Interviewer: The target is ribosomal protein L7Ae from Eubacteriales: MKNQVLSLLGIARRAGRLSLGHDAVDEALKKREAKLIILARDVSARTATHAQKAAQQAEIPCLALADGMEEIGMALGKKAGVIAVNDQGFAKRLTELANEAADKREG

The starting nanobody, numbered sequentially along its chain, is: EVQLVESGGGLVQPGGSLRLSCAASGRTSSIKAMAWYRQAPGKGRELVAGIRSDGSTYYADSVKGRFTISRDNAKNTLYLQMNSLRPEDTAVYYCAAALIEPSLRPREVENFFPYWGQGTLVTVSS

Folding the sequences together gives this model.
């Protein structure tokens, strides 16, 4: 299983650059530490709506992964439906990788 | 916040044409994707067509070749041109907007659309 997005998220977590879960992500947004908001494929509509509106208000990008909370939990050691990436370098690279993966799922 | 208002619905005979409009207002610069959904009586809401910020479009198989989605960015208005209408196209048509650049195709995950209009009814009947 070669998942570059989840692998890079793992690296970012070990570097202390992620906030996982609703409360931690909201705190990172309030402190203006968040540079990217990531949503799992299978989040509820409520969570997806809240995260998108919060990212808009903070003027940062938001994207969704093809991976669900189960896959994220396996890669990071903790399930999360919403993740804040608190570093611009990781955010840029994660966005590039996620867009590349989406392009290969042409339908 | 973003507000969406649909217009252009009505009664049309089979084989006819109709053009729907969706005016977006508010913080529209944040919109990354827009789509049309429809809901027939007694059925669930289904994707009709979508358009992304890069201009790429996608359609449900049931409407390909008959419907065309387009967007006028200067007017913040989304359109759906519906040709060769059939009775099964009868539904309330909804405009939806998302603030997410999809790594997923928005057509498949309506949960990622936080903004919805109130709908406009299209009736195709002889």
């Amino acid at each position: 299983m070669k998942n570059q997005v989840l692998s890079l998220l793992g690296i970012a977590r070990r570097a202390g650059r992620l906030s996982l879960g609703h409360d931690a992500v909201d705190e990172a947004l309030k402190k203006r530490e968040a540079k990217l908001i990531i949503l799992a494929r299978d989040v509820s509509a409520r969570t997806a709506t809240h995260a998108q509106k919060a990212a808009q208000q903070a003027e940062i990008p938001c994207l969704a992964l093809a991976d669900g909370m189960e896959e994220i939990g396996m890669a990071l050691g903790k399930k999360a439906g919403v993740i804040a990436v608190n570093d611009q370098g990781f955010a840029k690279r994660l966005t590039e990788l996620a867009n590349e993966a989406a392009d290969k799922r042409e339908g | 916040e973003v507000q969406l208002v649909e217009s252009g619905g009505g009664l049309v005979q089979p084989g006819g044409s109709l053009r729907l409009s969706c005016a977006a207002s508010g913080r529209t610069s944040s919109i990354k994707a827009m789509a049309w959904y429809r809901q027939a009586p007694g059925k669930g809401r289904e994707l009709v067509a979508g358009i992304r910020s890069d201009g790429s479009t996608y359609y449900a198989d049931s409407v390909k070749g008959r419907f065309t989605i387009s967007r006028d960015n200067a007017k913040n208005t989304l359109y759906l041109q519906m040709n060769s209408l059939r009775p099964e196209d009868t539904a309330v048509y909804y405009c939806a907007a998302a603030l997410i650049e999809p790594s997923l195709r928005p057509r498949e995950v309506e949960n990622f659309f936080p903004y919805w209009g109130q709908g406009t009814l299209v009736t195709v009947s002889s």

Designer: Structures and outcomes alike are computer predictions, not measurements.

Interviewer: In round one, should I expect P102→T/N111→R to boost binding?

Designer: Yes, a boost is predicted, and this becomes the template, the best design so far, on which further mutations are made. Both positions lie in the binder's CDR3 loop. N111 rests against target A45; arginine keeps that contact and reaches the backbone of target V43 with a hydrogen bond. Position 102 has no steady contact before or after. Arginine is the plausible contributor, but the pair doesn't isolate it.

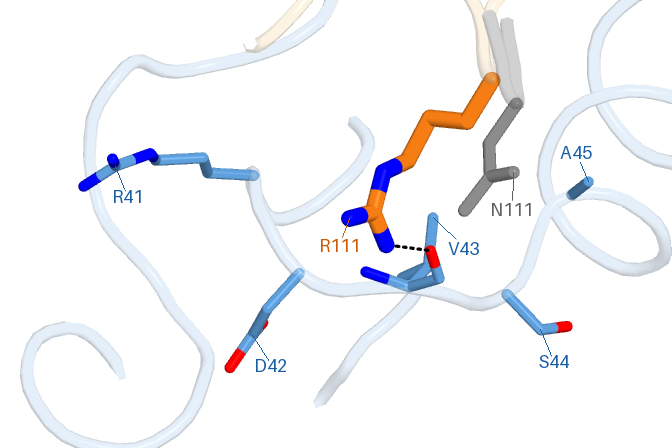
N111→R near target V43 and A45, with the old side chain gray, the new one orange and target residues blue. In every panel, a dashed line is a polar contact in that particular model; the description keeps to bonds found in a majority of the models.

Interviewer: What's the predicted effect of R27→G/P106→F?

Designer: Positive, so both join the template. In CDR1, glycine gives up most of the arginine's contact with target Q56. In CDR3, F106 lies against target E106 and forms a backbone hydrogen bond to it, where proline had no lasting contact. Binder D54 also gains a salt bridge to target K104, and binder E101 a backbone pairing with target A64. Replacing proline may let the loop settle differently, though either mutation could be responsible.

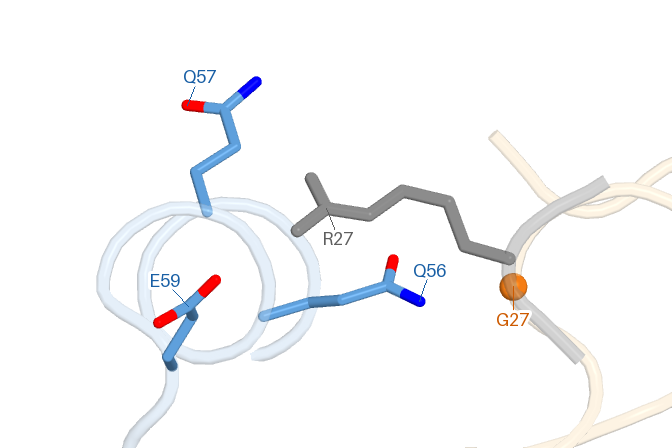
R27→G beside target Q56, Q57 and E59.

Interviewer: Verdict on Y58→F/F112→Q?

Designer: Detrimental in the prediction; the template stays. F112, in CDR3, nestles among target L39, R41, V43, A48 and A64. Glutamine trades that largely hydrophobic packing for a hydrogen bond to the R41 backbone, probably a poor exchange. In CDR2, position 58 loses its hydroxyl and its contact with target E106, which may also count.

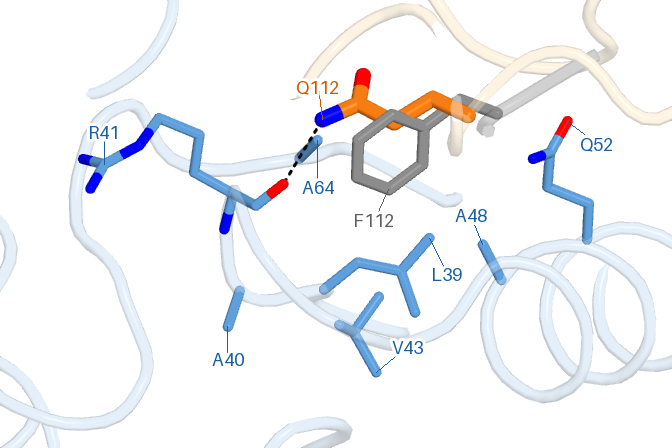
F112→Q among target L39, R41, V43, A48 and A64.

Interviewer: Does R111→L/P114→T cost us anything?

Designer: Yes, a great deal of predicted binding. Leucine touches target V43 and A45, but its side chain cannot donate arginine's hydrogen bond. Further along CDR3, threonine keeps proline's contact with target T49 but replaces packing against target Q52 with a hydrogen bond. Binder L99 also stops packing there. Either mutation could explain the drop.

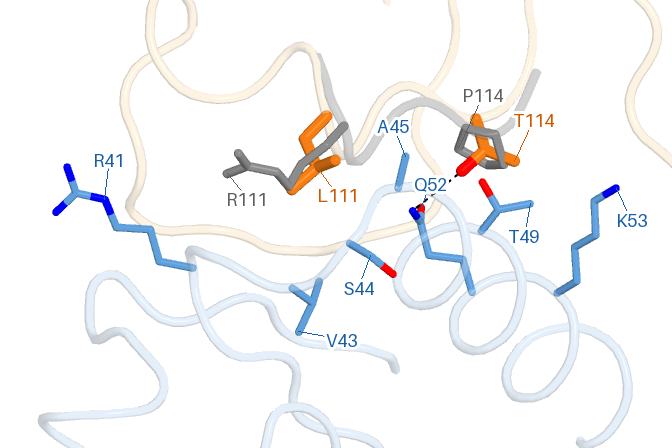
R111→L/P114→T near target V43, A45, T49 and Q52.

Interviewer: Should I expect E101→G to boost binding?

Designer: No, expect a decline. This CDR3 residue pairs its backbone with target strand residues C62 and A64 and leans on L63. Glycine retains only the C62 pairing. I infer that a side chain helps hold this stretch against the strand, while glycine leaves it too flexible.

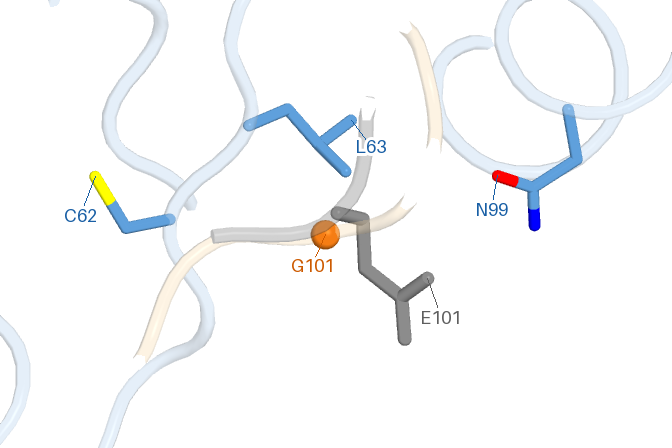
E101→G beside target C62 and L63.

Interviewer: What's the modelled effect of S56→T?

Designer: Neutral, so the template keeps serine. This CDR2 residue only grazes target K104, and threonine makes no steady contact. The salt bridge from binder D54 to K104 disappears too, suggesting that it contributes little.

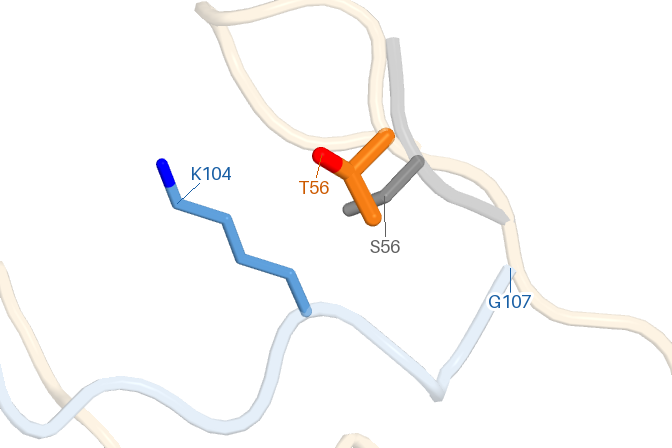
S56→T near target K104 and G107.

Interviewer: Verdict on Y115→R?

Designer: Strongly detrimental, as predicted binding goes. The CDR3 tyrosine lies against target K53 and hydrogen-bonds to target Q56. With arginine, the binder can't be placed reliably, so there are no new contacts to interpret. Losing the ring and putting a positive charge beside a lysine are both plausible causes.

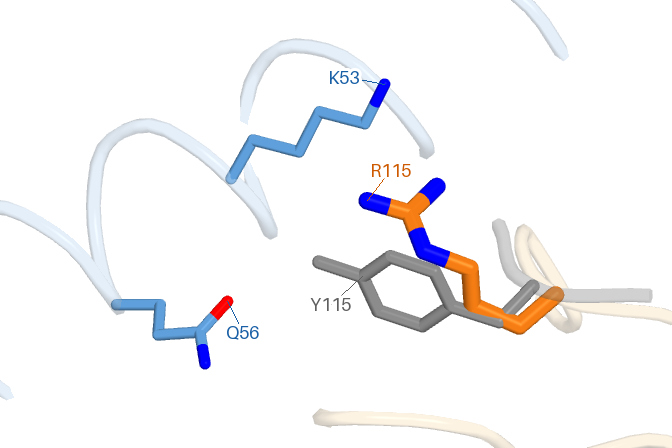
Y115→R beside target K53 and Q56.

Interviewer: Does I100→L cost us anything?

Designer: No, predicted binding holds, though the template is unchanged. In CDR3, leucine keeps isoleucine's packing against target Q52 and C62 and adds A64. The backbone hydrogen bond to Q52 goes, as does binder Y115's bond to target Q56. Either aliphatic shape seems acceptable.

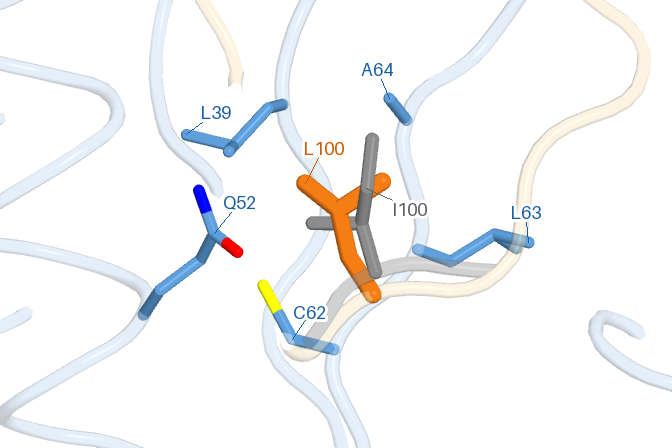
I100→L among target Q52, C62 and A64.

Interviewer: Should I expect a boost from F112→R?

Designer: No, expect a steep decline. Arginine hydrogen-bonds to the backbone of target A40 and R41 and still touches R41, but abandons L39, V43, A48 and A64. As a lone mutation, it shows that position 112 matters: polar bonds apparently can't replace a ring filling that hydrophobic pocket.

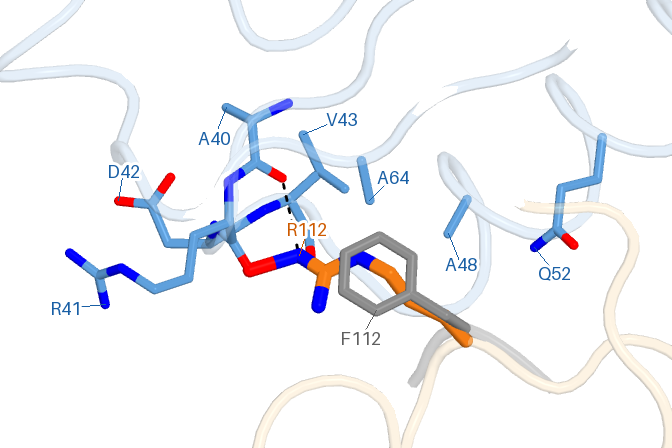
F112→R among target A40, R41, V43 and A48.

Interviewer: What's the computed effect of I100→R/E101→Y?

Designer: Strongly negative. In the template, these neighbours engage target Q52 and the strand from C62 to A64. The variant has no trustworthy placement on the target. Bulkier side chains might disrupt the strand pairing, but I can't separate their effects.

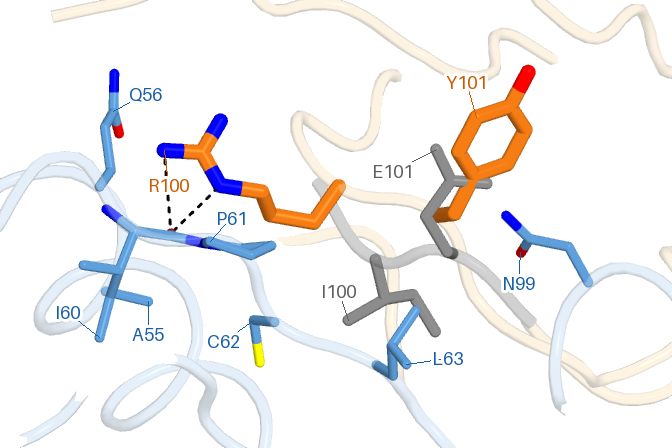
I100→R/E101→Y near target Q56, C62 and L63.

Interviewer: Verdict on S56→K?

Designer: Predicted to be detrimental. Where serine brushed target K104, lysine forms a salt bridge with target D103. However, binder D54 loses K104 and ends up near the like-charged D103, while binder Y58 loses target E106 and binder Y115 its bond to target Q56. Those changes seem to outweigh both the new bridge and the backbone bonds that binder S103 gains.

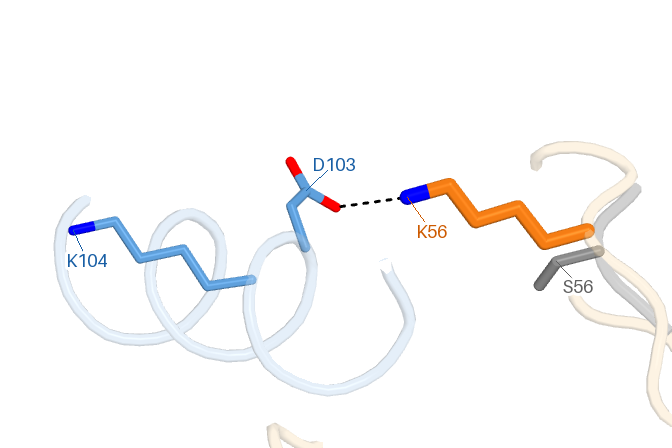
S56→K near target D103 and K104.

Interviewer: Does R111→K cost us anything?

Designer: No, modelled binding holds, and arginine stays in the template. Lysine preserves the contact with target A45 and the hydrogen bond to the target backbone at V43, adding one at R41. A long, positively charged donor seems to be what suits this loop, presumably because it reaches the backbone carbonyls.

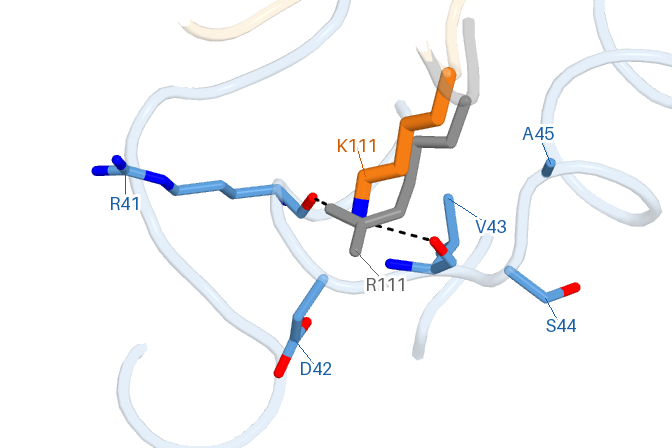
R111→K beside target R41, V43 and A45.

Interviewer: Should I expect Y58→R/R105→E to boost binding?

Designer: No, expect a large decline. Position 58 loses its contact with target E106. Binder position 105, in CDR3, only skims the target either way, but now brings a negative charge near E106. Binder E101 also loses its hold on target C62 and L63. Repulsion and a loosened strand pairing are possible causes, with neither mutation isolated.

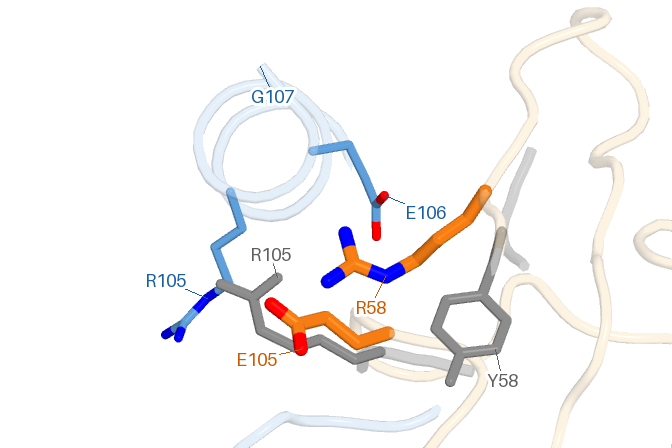
Y58→R/R105→E near the target's R105, E106 and G107.

Interviewer: What's the predicted effect of S56→G/F112→L?

Designer: Strongly negative. Leucine keeps the backbone hydrogen bond to target Q52 but none of phenylalanine's pocket packing. Glycine removes only a glancing contact with target K104. I suspect that the pocket needs the ring's size and shape as well as its hydrophobicity, though glycine may share the blame.

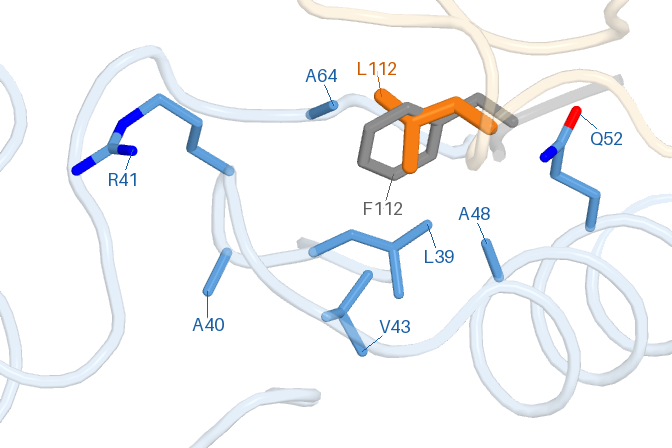
F112→L among target L39, V43, A48 and A64.

Interviewer: Verdict on V109→L?

Designer: Beneficial in the prediction, and it joins the template. Neither residue at this CDR3 position steadily touches the target. Binder R52 trades a salt bridge with target E106 for packing against target R105, while binder D54 loses target K104 and binder S103 loses target A102. These contacts don't explain the gain.

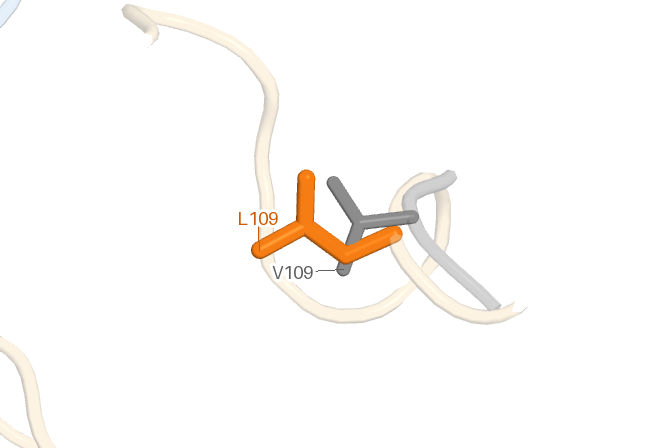
V109→L, with no target residue close enough to be drawn.

Interviewer: Does R111→Q/F112→Y cost us anything?

Designer: Yes, predicted binding falls sharply. Glutamine still touches target A45 but loses arginine's hydrogen bonds to the target backbone at R41 and V43. Tyrosine keeps the pocket packing and adds bonds to the backbone of target A40 and R41. The visible loss is at 111, although burying a hydroxyl at 112 could also carry a price.

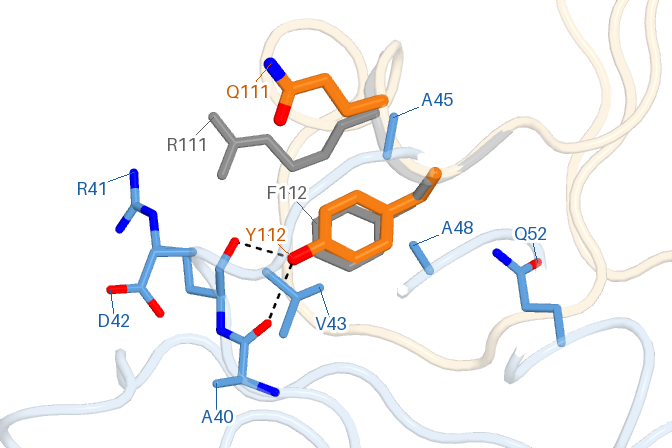
R111→Q/F112→Y near target A40, R41, V43 and A45.

Interviewer: Should I expect a boost from R105→Y/R111→Y?

Designer: No, expect a large decline. Y105 settles against target E106, which arginine merely brushed. Y111 keeps target A45 but loses the backbone bonds, and binder E108 loses its salt bridge to target R41. That again fits a preference for a flexible cation at 111, though every uncharged replacement so far comes with a second mutation.

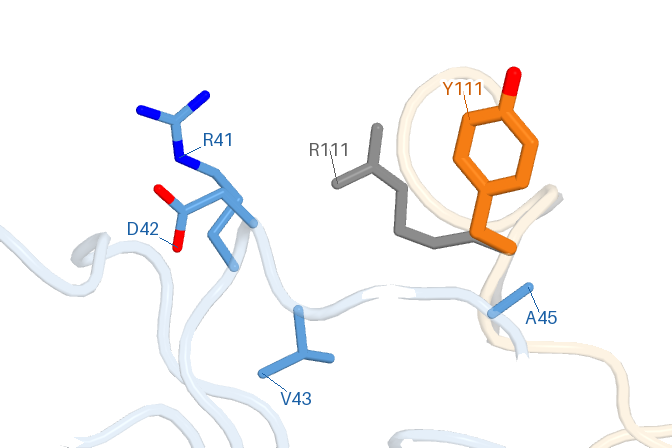
R111→Y beside target R41, V43 and A45.

Interviewer: What's the modelled effect of S103→F/Y115→N?

Designer: Strongly negative. In CDR3, serine touches target A101, whereas phenylalanine spreads across a hydrophobic patch that includes target V5, L63, L65 and L97. Meanwhile, asparagine scarcely reaches target K53 and loses tyrosine's bond to target Q56. Given Y115→R, losing the tyrosine is the likelier cause; the effect of F103 alone is unknown.

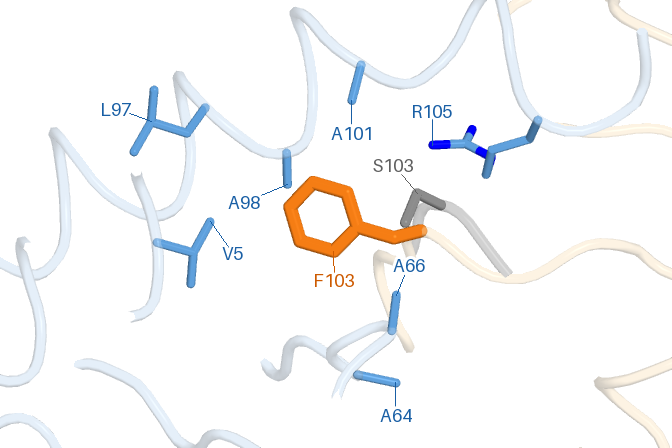
S103→F among target V5, A66, L97 and A101.

Interviewer: Verdict on P114→Q?

Designer: Detrimental to predicted binding. Glutamine gains a hydrogen bond to target Q56 but gives up proline's packing against target T49 and Q52. Binder G27 and S30 lose contacts with Q56, and framework residue E1 loses its salt bridge to target K53. Compact, rigid proline seems to fit this helix face better.

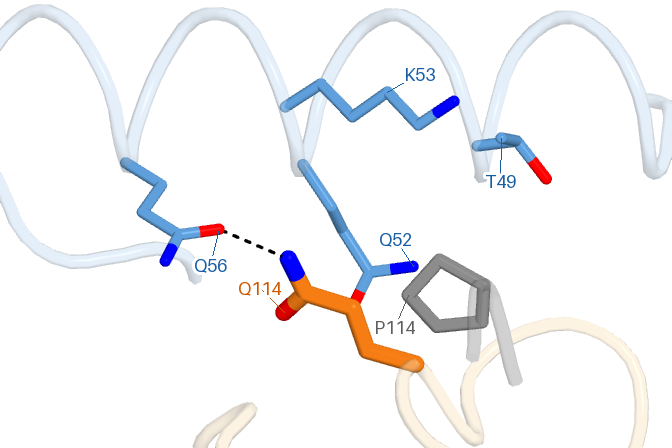
P114→Q beside target T49, Q52, K53 and Q56.

Interviewer: Which design ranks highest overall?

Designer: The one carrying R27→G/P102→T/P106→F/V109→L/N111→R. It has a confidently modelled interface and is predicted to bind far better than the start: EVQLVESGGGLVQPGGSLRLSCAASGGTSSIKAMAWYRQAPGKGRELVAGIRSDGSTYYADSVKGRFTISRDNAKNTLYLQMNSLRPEDTAVYYCAAALIETSLRFRELERFFPYWGQGTLVTVSS

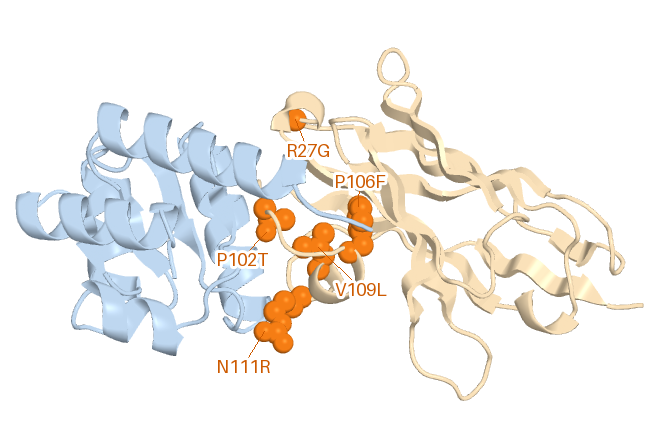
The whole final complex, with the target pale blue, the binder pale orange and side chains that differ from the start as orange spheres.

Interviewer: What does this target want from a binder?

Designer: The predictions favor an interface carried by CDR3. They prefer phenylalanine at 112, in the pocket formed by target L39, R41, V43, A48 and A64, and arginine or lysine at 111 to bond with the neighbouring backbone. Along the target strand from C62 to A64, they favor isoleucine or leucine at 100 and the backbone pairing of binder E101. Against the target helix bearing T49, Q52, K53 and Q56, they favor proline at 114 and tyrosine at 115. Leucine at 109 helps without steady contact, while G27, T102 and F106 are supported only as members of pairs.

They argue against charged, polar or smaller residues at 112, glycine at 101, lysine at 56, and giving up the ring at 115. Above all, a new hydrogen bond or salt bridge tends not to raise predicted binding when it comes at the expense of well-fitted packing.